Redesigning an antibody Fv against a HicA family toxin

The antibody covers a patch of helices and loops, with a little strand, on a type II toxin-antitoxin system HicA family toxin from the Parcubacteria group. The heavy chain lies mainly over the toxin's C-terminal helices, while the light chain reaches a neighboring loop. All structures and binding effects here are computed, and only experiments could confirm them.

Target sequence: MSSHNEIPDGITRDRFLRALKRLGWNISKIGGKGSHYMATWPRTKKSITIQYDFRKDVLRRIIKAMTTISGQTWDDVRHKY

Starting design: VH: QVQLVQSGGGVVQPGRSLKLSCLASGYTITSYWMNWVKQRPGRGLEWIGRILPDNGETHYNQDFKDRFTISRDKSKNTLYLQMNSLRPEDTAVYYCARRRILSLGDWGQGTLVTVSS VL: DIQMTQSPSTLSASVGDRVTITCKASENIYKLVSWYQQKPGKAPKLLIYGASDLHTGVPSRFSGSGSGTDFTLTISSLQPDDFATYYCGQTYGLPYTFGQGTKVEVK

Co-folded model of the target and the binder:
């Protein structure tokens, strides 16, 4: 439960997106009213959709995708969050 | 307290193989990229590769991928480096290191490998 | 591959000196640089992560700065314990790469 790599409750999307910018991701908005964002890793051009519905299970899937694309984990995110 | 305790080094003849071990304690290795780093005597640091122990995914520096294999045993909380067809230029201290905080944040004590006739 | 170039290779200094070591990346690595200290016979030890964040237990005389391609490690007042070799390293791209090292030695 208190592992450095466990995602806590209460993570907000806006703050998460700011952390991703600090971690080197390019953030862009997708479709106006949907309020979805896309995080793109500059070196590979690979992207992850950051949904408006920012539940913990969605966040876990995003972190897993980040690990594959950039090698970054929740431990990295929490240090920039 | 996180520790990475290394073993398995020694003196070997060219063309032989060695398997290095890195035992982790104070955490479970599954969710952290685990790395191997080479340092030749009096020289700098050279990254060999990494493994994500959860799923076994590996990435290698192309200079090493043909002769070196990274693996793990999750039940033993242990990381391995299999080194084949050893050459004199493989003489070095080999470190295991855990990726944390955007960095190689935790390091083992190093294992000396000497390849000579 | 991302090349990391450190300067200088060797630095002679006295206790109390302000020491500056630089590291240049061959491409934009944002702030994904770390600084390590290594003493003879010992493993590298993380000092600075994310270009400027001080690792736990590291004395406040150490600081880091920079973003993009140019990075600096500063020791504000060199202490006897600080004579060592220093490396920068990047974790932005694979393979991970390190500078060639800067040996800080007694003047």
């Amino acid at each position: 439960m208190s592992s450095h790599n466990e995602i806590p409750d209460g993570i907000t999307r806006d703050r998460f997106l700011r952390a991703l910018k600090r971690l080197g991701w390019n953030i862009s908005k997708i479709g106006g009213k949907g309020s979805h964002y896309m995080a793109t890793w500059p070196r590979t051009k690979k992207s992850i959709t950051i949904q408006y519905d920012f539940r913990k299970d969605v966040l876990r899937r995003i972190i897993k995708a980040m690990t594959t694309i950039s090698g970054q984990t929740w431990d990295d995110v929490r240090h920039k969050y | 307290q996180v520790q990475l305790v290394q073993s398995g080094g020694g003196v070997v003849q060219p063309g032989r193989s060695l398997k290095l071990s890195c035992l982790a304690s104070g955490y479970t290795i599954t969710s952290y990229w685990m790395n191997w780093v080479k340092q030749r005597p009096g020289r700098g640091l050279e990254w060999i590769g990494r493994i994500l122990p959860d799923n076994g995914e590996t990435h290698y520096n192309q200079d090493f991928k043909d002769r070196f294999t990274i693996s793990r045993d999750k039940s033993k909380n242990t990381l391995y480096l299999q080194m084949n067809s050893l050459r004199p230029e493989d003489t070095a201290v080999y470190y295991c290191a855990r990726r944390r905080i955007l960095s190689l944040g935790d390091w083992g004590q190093g294992t000396l490998v000497t390849v000579s006739s | 591959d991302i090349q990391m170039t450190q300067s200088p290779s060797t630095l002679s200094a006295s206790v109390g000196d302000r020491v500056t070591i630089t590291c240049k990346a061959s491409e934009n690595i944002y702030k994904l640089v770390s600084w390590y200290q290594q003493k003879p016979g010992k493993a590298p030890k993380l000092l600075i992560y994310g270009a400027s964040d001080l690792h736990t237990g590291v004395p406040s005389r150490f600081s880091g700065s920079g973003s993009g391609t140019d990075f600096t490690l500063t020791i504000s007042s060199l202490q006897p314990d600080d004579f060592a070799t220093y490396y920068c390293g990047q974790t932005y791209g694979l393979p991970y790469t390190f500078g060639q090292g800067t040996k800080v030695e007694v003047k």

Residues are numbered sequentially along each chain, without an antibody numbering scheme. Each candidate is made from, and compared with, the best design so far, which I call the working design.

Heavy R99K, in CDR-H3, is less likely to bind, by the model. Like Arg, Lys forms a salt bridge with target Asp76 and a hydrogen bond to the target Gly71 backbone. Nearby contacts shift, with heavy Tyr32 leaving target Asp75, so Arg's broader charged tip may hold the region better, though the contacts give no clear cause.

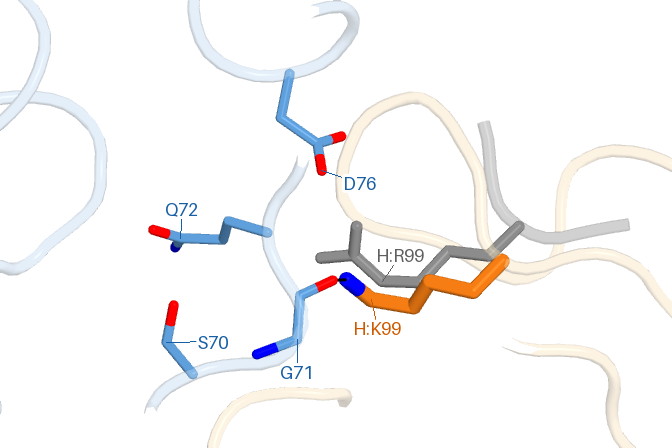
Heavy R99K near target Gly71 and Asp76, with the old side chain gray, the new one orange and target residues blue. These views use one predicted model apiece and draw its polar contacts as dashes; the description keeps to bonds found in a majority of the models.

With heavy I101L, also in CDR-H3, the predicted chance of binding falls. Leu still rests against target His79, but its backbone hydrogen bond moves from target Asp75 to Asp76, and heavy Ser31 loses its bond to target Asn5. The different branching may nudge the loop in this setting.

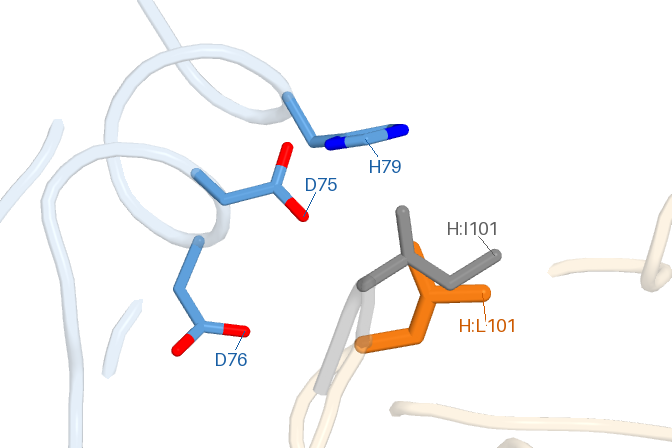
Heavy I101L with target Asp75, Asp76 and His79.

Heavy R50L/R99S makes binding far less likely in the model, which finds no reliable placement for the antibody. Heavy Arg50, in CDR-H2, only grazes target Gly71, whereas heavy Arg99 supplies the salt bridge to target Asp76. Ser cannot replace that charge, a plausible cause, but the changes are not separated.

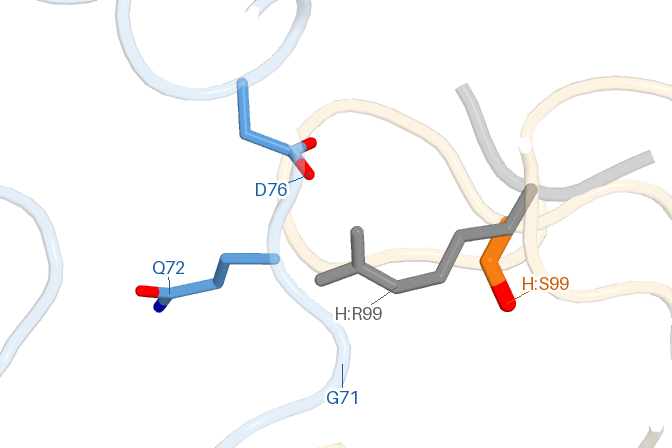
Heavy R99S with target Gly71, Gln72 and Asp76.

Light D53Y, in CDR-L2, is much less likely to bind, by the model, and its pose is uncertain. Asp pairs with target Lys80, and Tyr removes that charge while adding a large ring. Either could matter, so this does not establish that the position needs an acid.

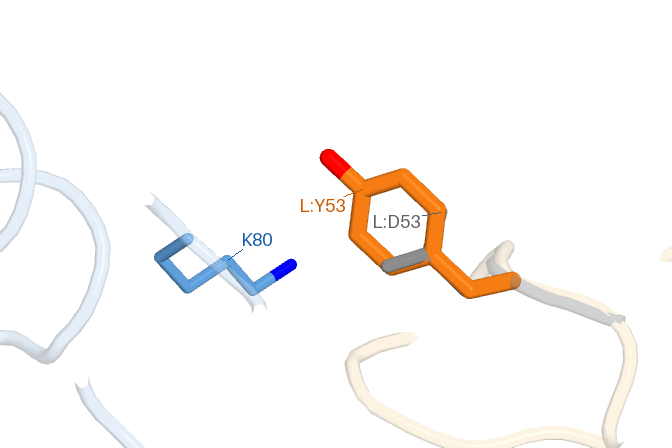
Light D53Y, overlaid on the earlier design's pose, with target Lys80.

Heavy W33N, in CDR-H1, is more likely to bind, by the model. Trp lies against target Thr67 and Gly71 and hydrogen bonds to the latter's backbone, while Asn only brushes Gly71. Heavy Pro53 now reaches target Thr67, suggesting that the smaller side chain lets CDR-H2 settle closer. This becomes the working design.

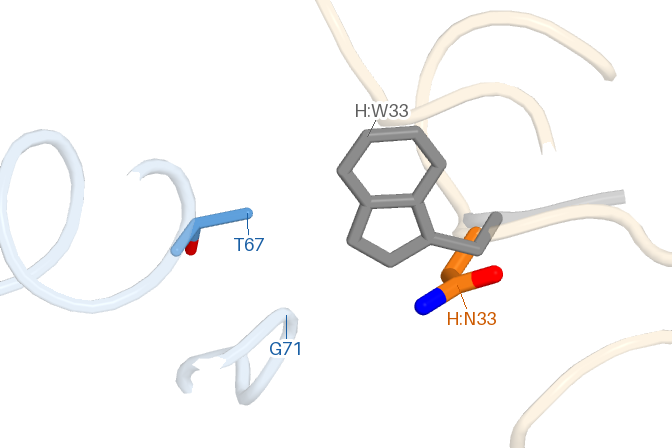
Heavy W33N with target Thr67 and Gly71.

Heavy Y32N/P53T/N55T with light E27Q comes out far less likely to bind, with no dependable modelled pose. The changes replace heavy Pro53, which sits on target Thr67, and neutralize light Glu27, which pairs with target Arg43. Heavy Tyr32 and Asn55 have only marginal contacts. No single change can be blamed.

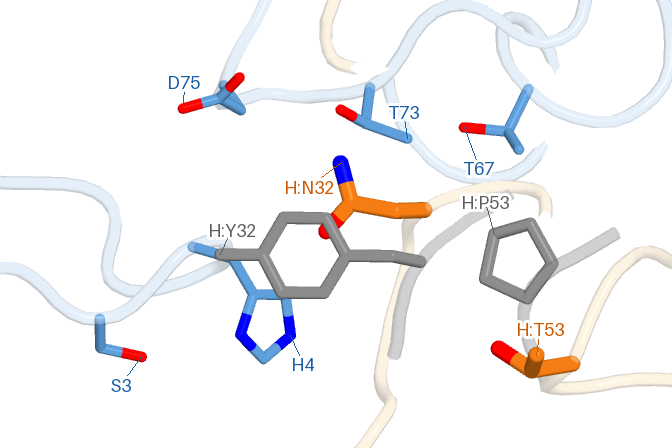
Heavy Y32N/P53T, overlaid on the earlier design's pose, with target His4, Thr67, Thr73 and Asp75.

For heavy Y32M/L102K with light Y49F/Y92W, the model rates binding far less likely and cannot settle on a complex. Heavy Leu102 packs against target Leu23 and Asp76, and light Tyr92 against target Trp41 and Arg43. A charge in the first spot or a larger ring in the second may fit badly, though the other changes cloud the reading.

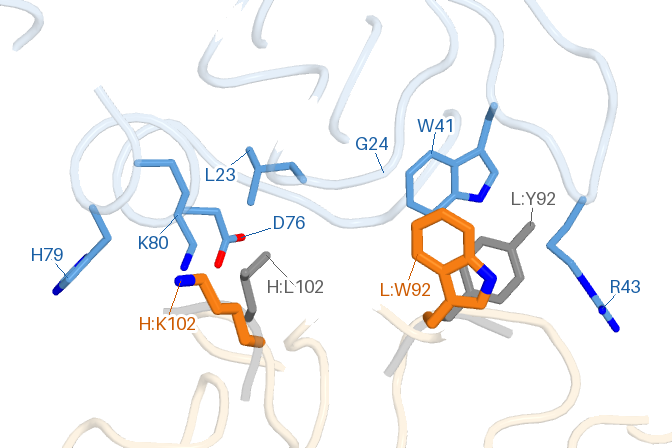
Light Y92W and heavy L102K with target Leu23, Trp41, Arg43 and Asp76.

Heavy R100Y/I101V with light L32F/Y92H is also much less likely to bind, by the model. Heavy Tyr100 touches target Asp75 and His79 but lacks Arg's salt bridge, and heavy Val101 loses the backbone bond to Asp75. Light His92 keeps little of Tyr's grip on target Trp41 and Arg43. Light Phe32 adds contact with target Gly24, apparently too little to compensate.

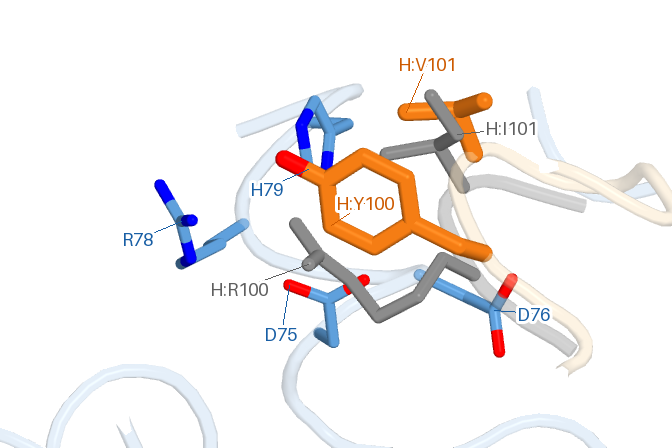
Heavy R100Y/I101V with target Asp75, Asp76, Arg78 and His79.

Pairing heavy L52D with light D53Q sharply lowers the predicted chance of binding and leaves the pose unresolved. Heavy Leu52 skims target Thr67, Thr68 and Gly71, where an acid would have no positive partner. Light Gln53 gives up the charge pairing with target Lys80. Either change could contribute.

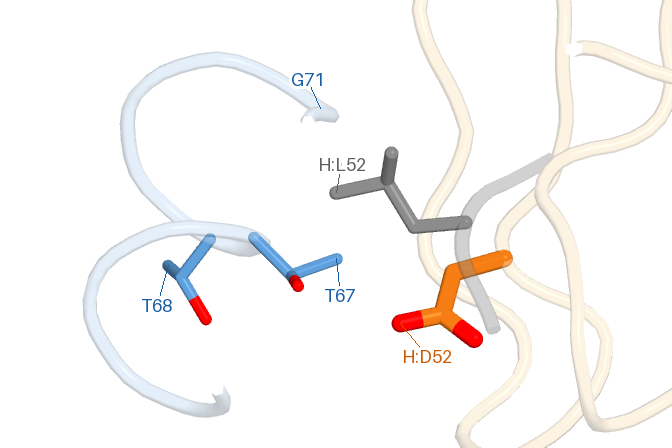
Heavy L52D, overlaid on the earlier design's pose, with target Thr67, Thr68 and Gly71.

Heavy N33D is far less likely to bind, by the model. Both side chains just graze target Gly71, and although some contacts appear elsewhere, heavy Ile101 loses its backbone bond to target Asp75. Asp and Asn are nearly the same size, so the likely problem is negative charge beside a backbone carbonyl. The working design keeps Asn.

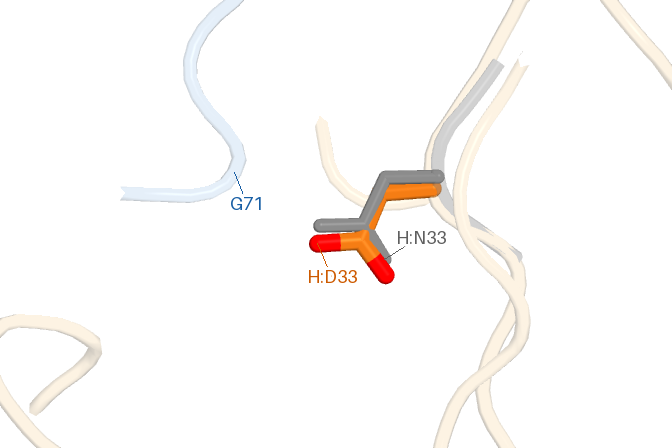
Heavy N33D with target Gly71.

Light E27W/Y49L raises the modelled likelihood of binding. In CDR-L1, Trp27 trades a salt bridge with target Arg43 for packing against it, and aromatic rings generally suit arginine's flat charged group. Framework Leu49 maintains contact with target His79. Light Asp53 also engages His79, and light Tyr92 gains a hydrogen bond to the target Gly24 backbone. The credit cannot be divided, and both changes enter the working design.

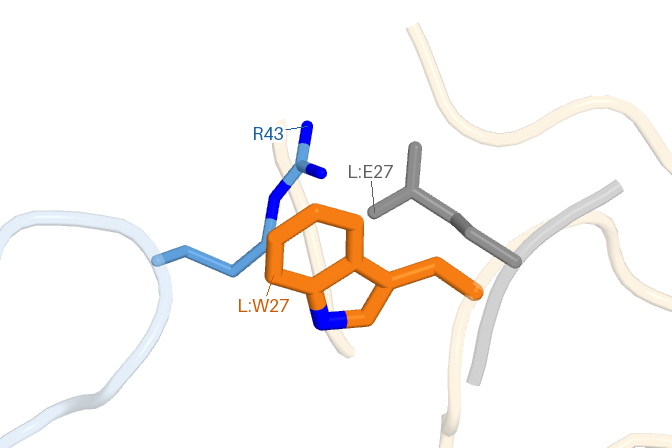
Light E27W with target Arg43.

Heavy I101L with light L49F/D53L/L94V is more likely to bind, by the model, and becomes the working design. Heavy Leu101 and light Phe49 both lie against target His79, and Leu101's backbone bonds to target Asp75 in place of Asp76. Light Leu53 has no stable target contact, and light Val94 stays at the fringe of target Arg43. Heavy Asn33 gains a bond to the target Gly71 backbone, while heavy Arg100 loses its salt bridge to Asp75. Since I101L alone was unfavorable earlier, its effect may depend on its surroundings. Light Asp53 is evidently dispensable here.

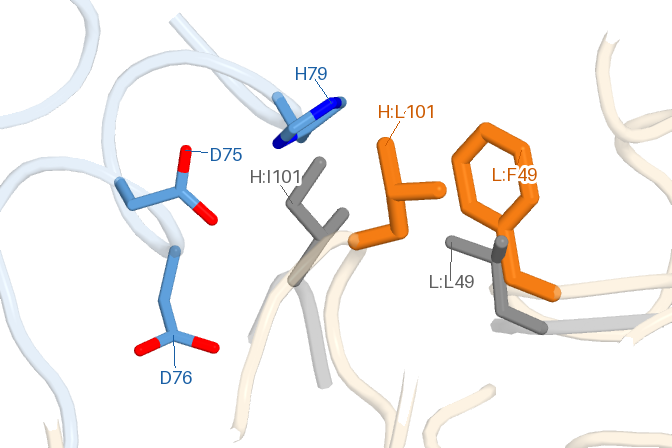
Heavy I101L and light L49F with target Asp75, Asp76 and His79.

The model finds heavy S31D/N33Y/R99Y/G105S far less likely to bind. Heavy Tyr33 spreads over target Thr67, Thr68 and Gly71, but heavy Pro53 loses its hold, consistent with a large ring keeping CDR-H2 away. Heavy Tyr99 reaches target Gly71 and Gln72 at the cost of the Asp76 salt bridge. Heavy Asp31 drops the bond to target Asn5, and heavy Ser105 makes no lasting contact. The new aromatic contacts do not appear to repay these losses.

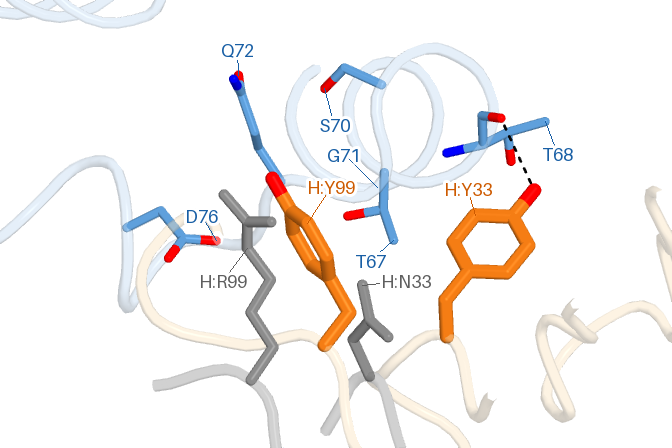
Heavy R99Y/N33Y with target Thr67, Thr68, Gly71, Gln72 and Asp76.

Heavy G26S/R50L/R99F/L101S leaves binding much less likely in the model, with no trustworthy pose. Heavy Gly26 and Arg50 are peripheral to the interface. The more probable culprits are heavy Phe99, which cannot pair with target Asp76, and heavy Ser101, which offers target His79 little nonpolar surface.

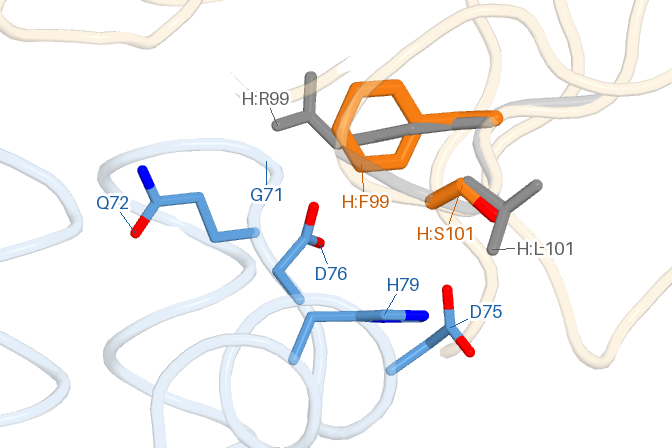
Heavy R99F/L101S, overlaid on the earlier design's pose, with target Gly71, Asp75, Asp76 and His79.

Heavy R98S is about as likely to bind as the working design, by the model. Neither side chain at this CDR-H3 position holds a steady target contact, which may explain the tolerance. Heavy Asn55 gains a hydrogen bond to target Thr68 without a clear benefit, and Arg stays.

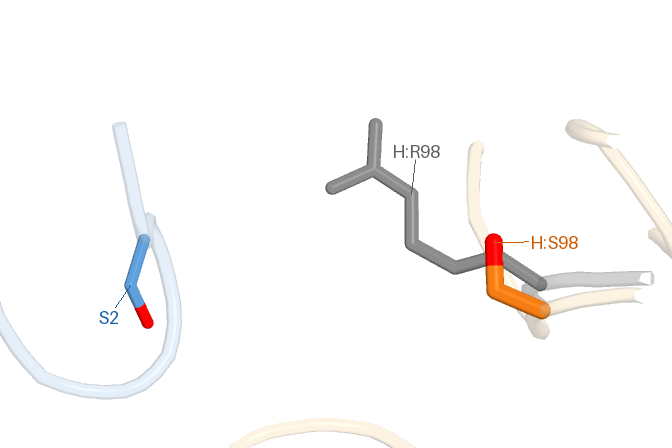
Heavy R98S with target Ser2.

With heavy G26Y/L52S and light Y30F/Y92L, predicted binding becomes far less likely and the placement unreliable. Heavy Ser52 shortens a side chain resting on target Thr67, while heavy Tyr26 adds bulk near target Met1. Light Phe30 keeps a ring where Tyr meets target Gly24, but light Leu92 removes the one spanning target Gly24, Trp41 and Arg43. That loss is a reasonable suspect, although it is not isolated.

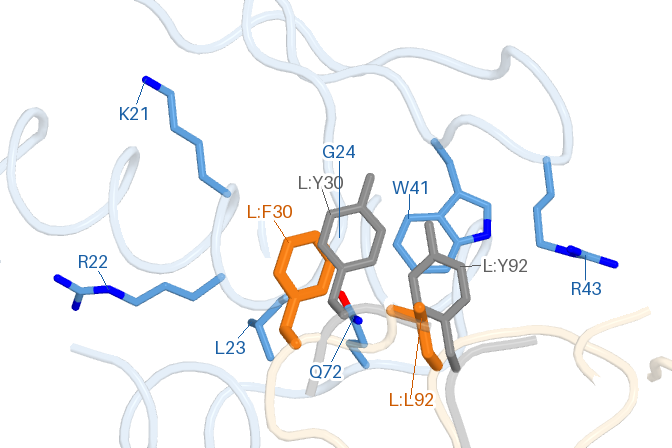
Light Y92L/Y30F with target Leu23, Gly24, Trp41 and Arg43.

The best design overall carries heavy W33N/I101L and light E27W/Y49F/D53L/L94V. By the model, it is far more likely to bind than the starting design, and its interface is predicted with confidence.

Final design: VH: QVQLVQSGGGVVQPGRSLKLSCLASGYTITSYNMNWVKQRPGRGLEWIGRILPDNGETHYNQDFKDRFTISRDKSKNTLYLQMNSLRPEDTAVYYCARRRLLSLGDWGQGTLVTVSS VL: DIQMTQSPSTLSASVGDRVTITCKASWNIYKLVSWYQQKPGKAPKLLIFGASLLHTGVPSRFSGSGSGTDFTLTISSLQPDDFATYYCGQTYGVPYTFGQGTKVEVK

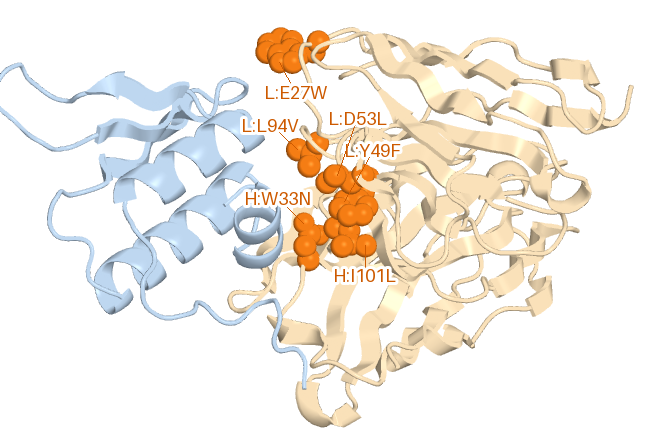
The whole final complex, with the target pale blue, the binder pale orange and side chains that differ from the start as orange spheres.

On the heavy chain, the predictions favor Arg99 facing target Asp76, where even Lys does less well. They favor small, neutral Asn33 beside target Gly71, apparently leaving room for heavy Leu52 and Pro53 on target Thr67. Nonpolar heavy Leu101 and Leu102, together with light Phe49, cover target His79.

On the light chain, the favored design has Trp27 against target Arg43, Tyr30 on target Gly24, Leu32 on target Leu23, and Tyr92 spanning target Gly24, Trp41 and Arg43. These preferences are less certain, since those positions only change in combinations.

The predictions argue against an acid or a large ring at heavy 33, Tyr at light 53, and replacing heavy Arg99 or, more tentatively, light Tyr92. Salt bridges differ in value: the one to target Asp76 persists in the best design, while those to target Arg43, Asp75 and Lys80 are all absent from it.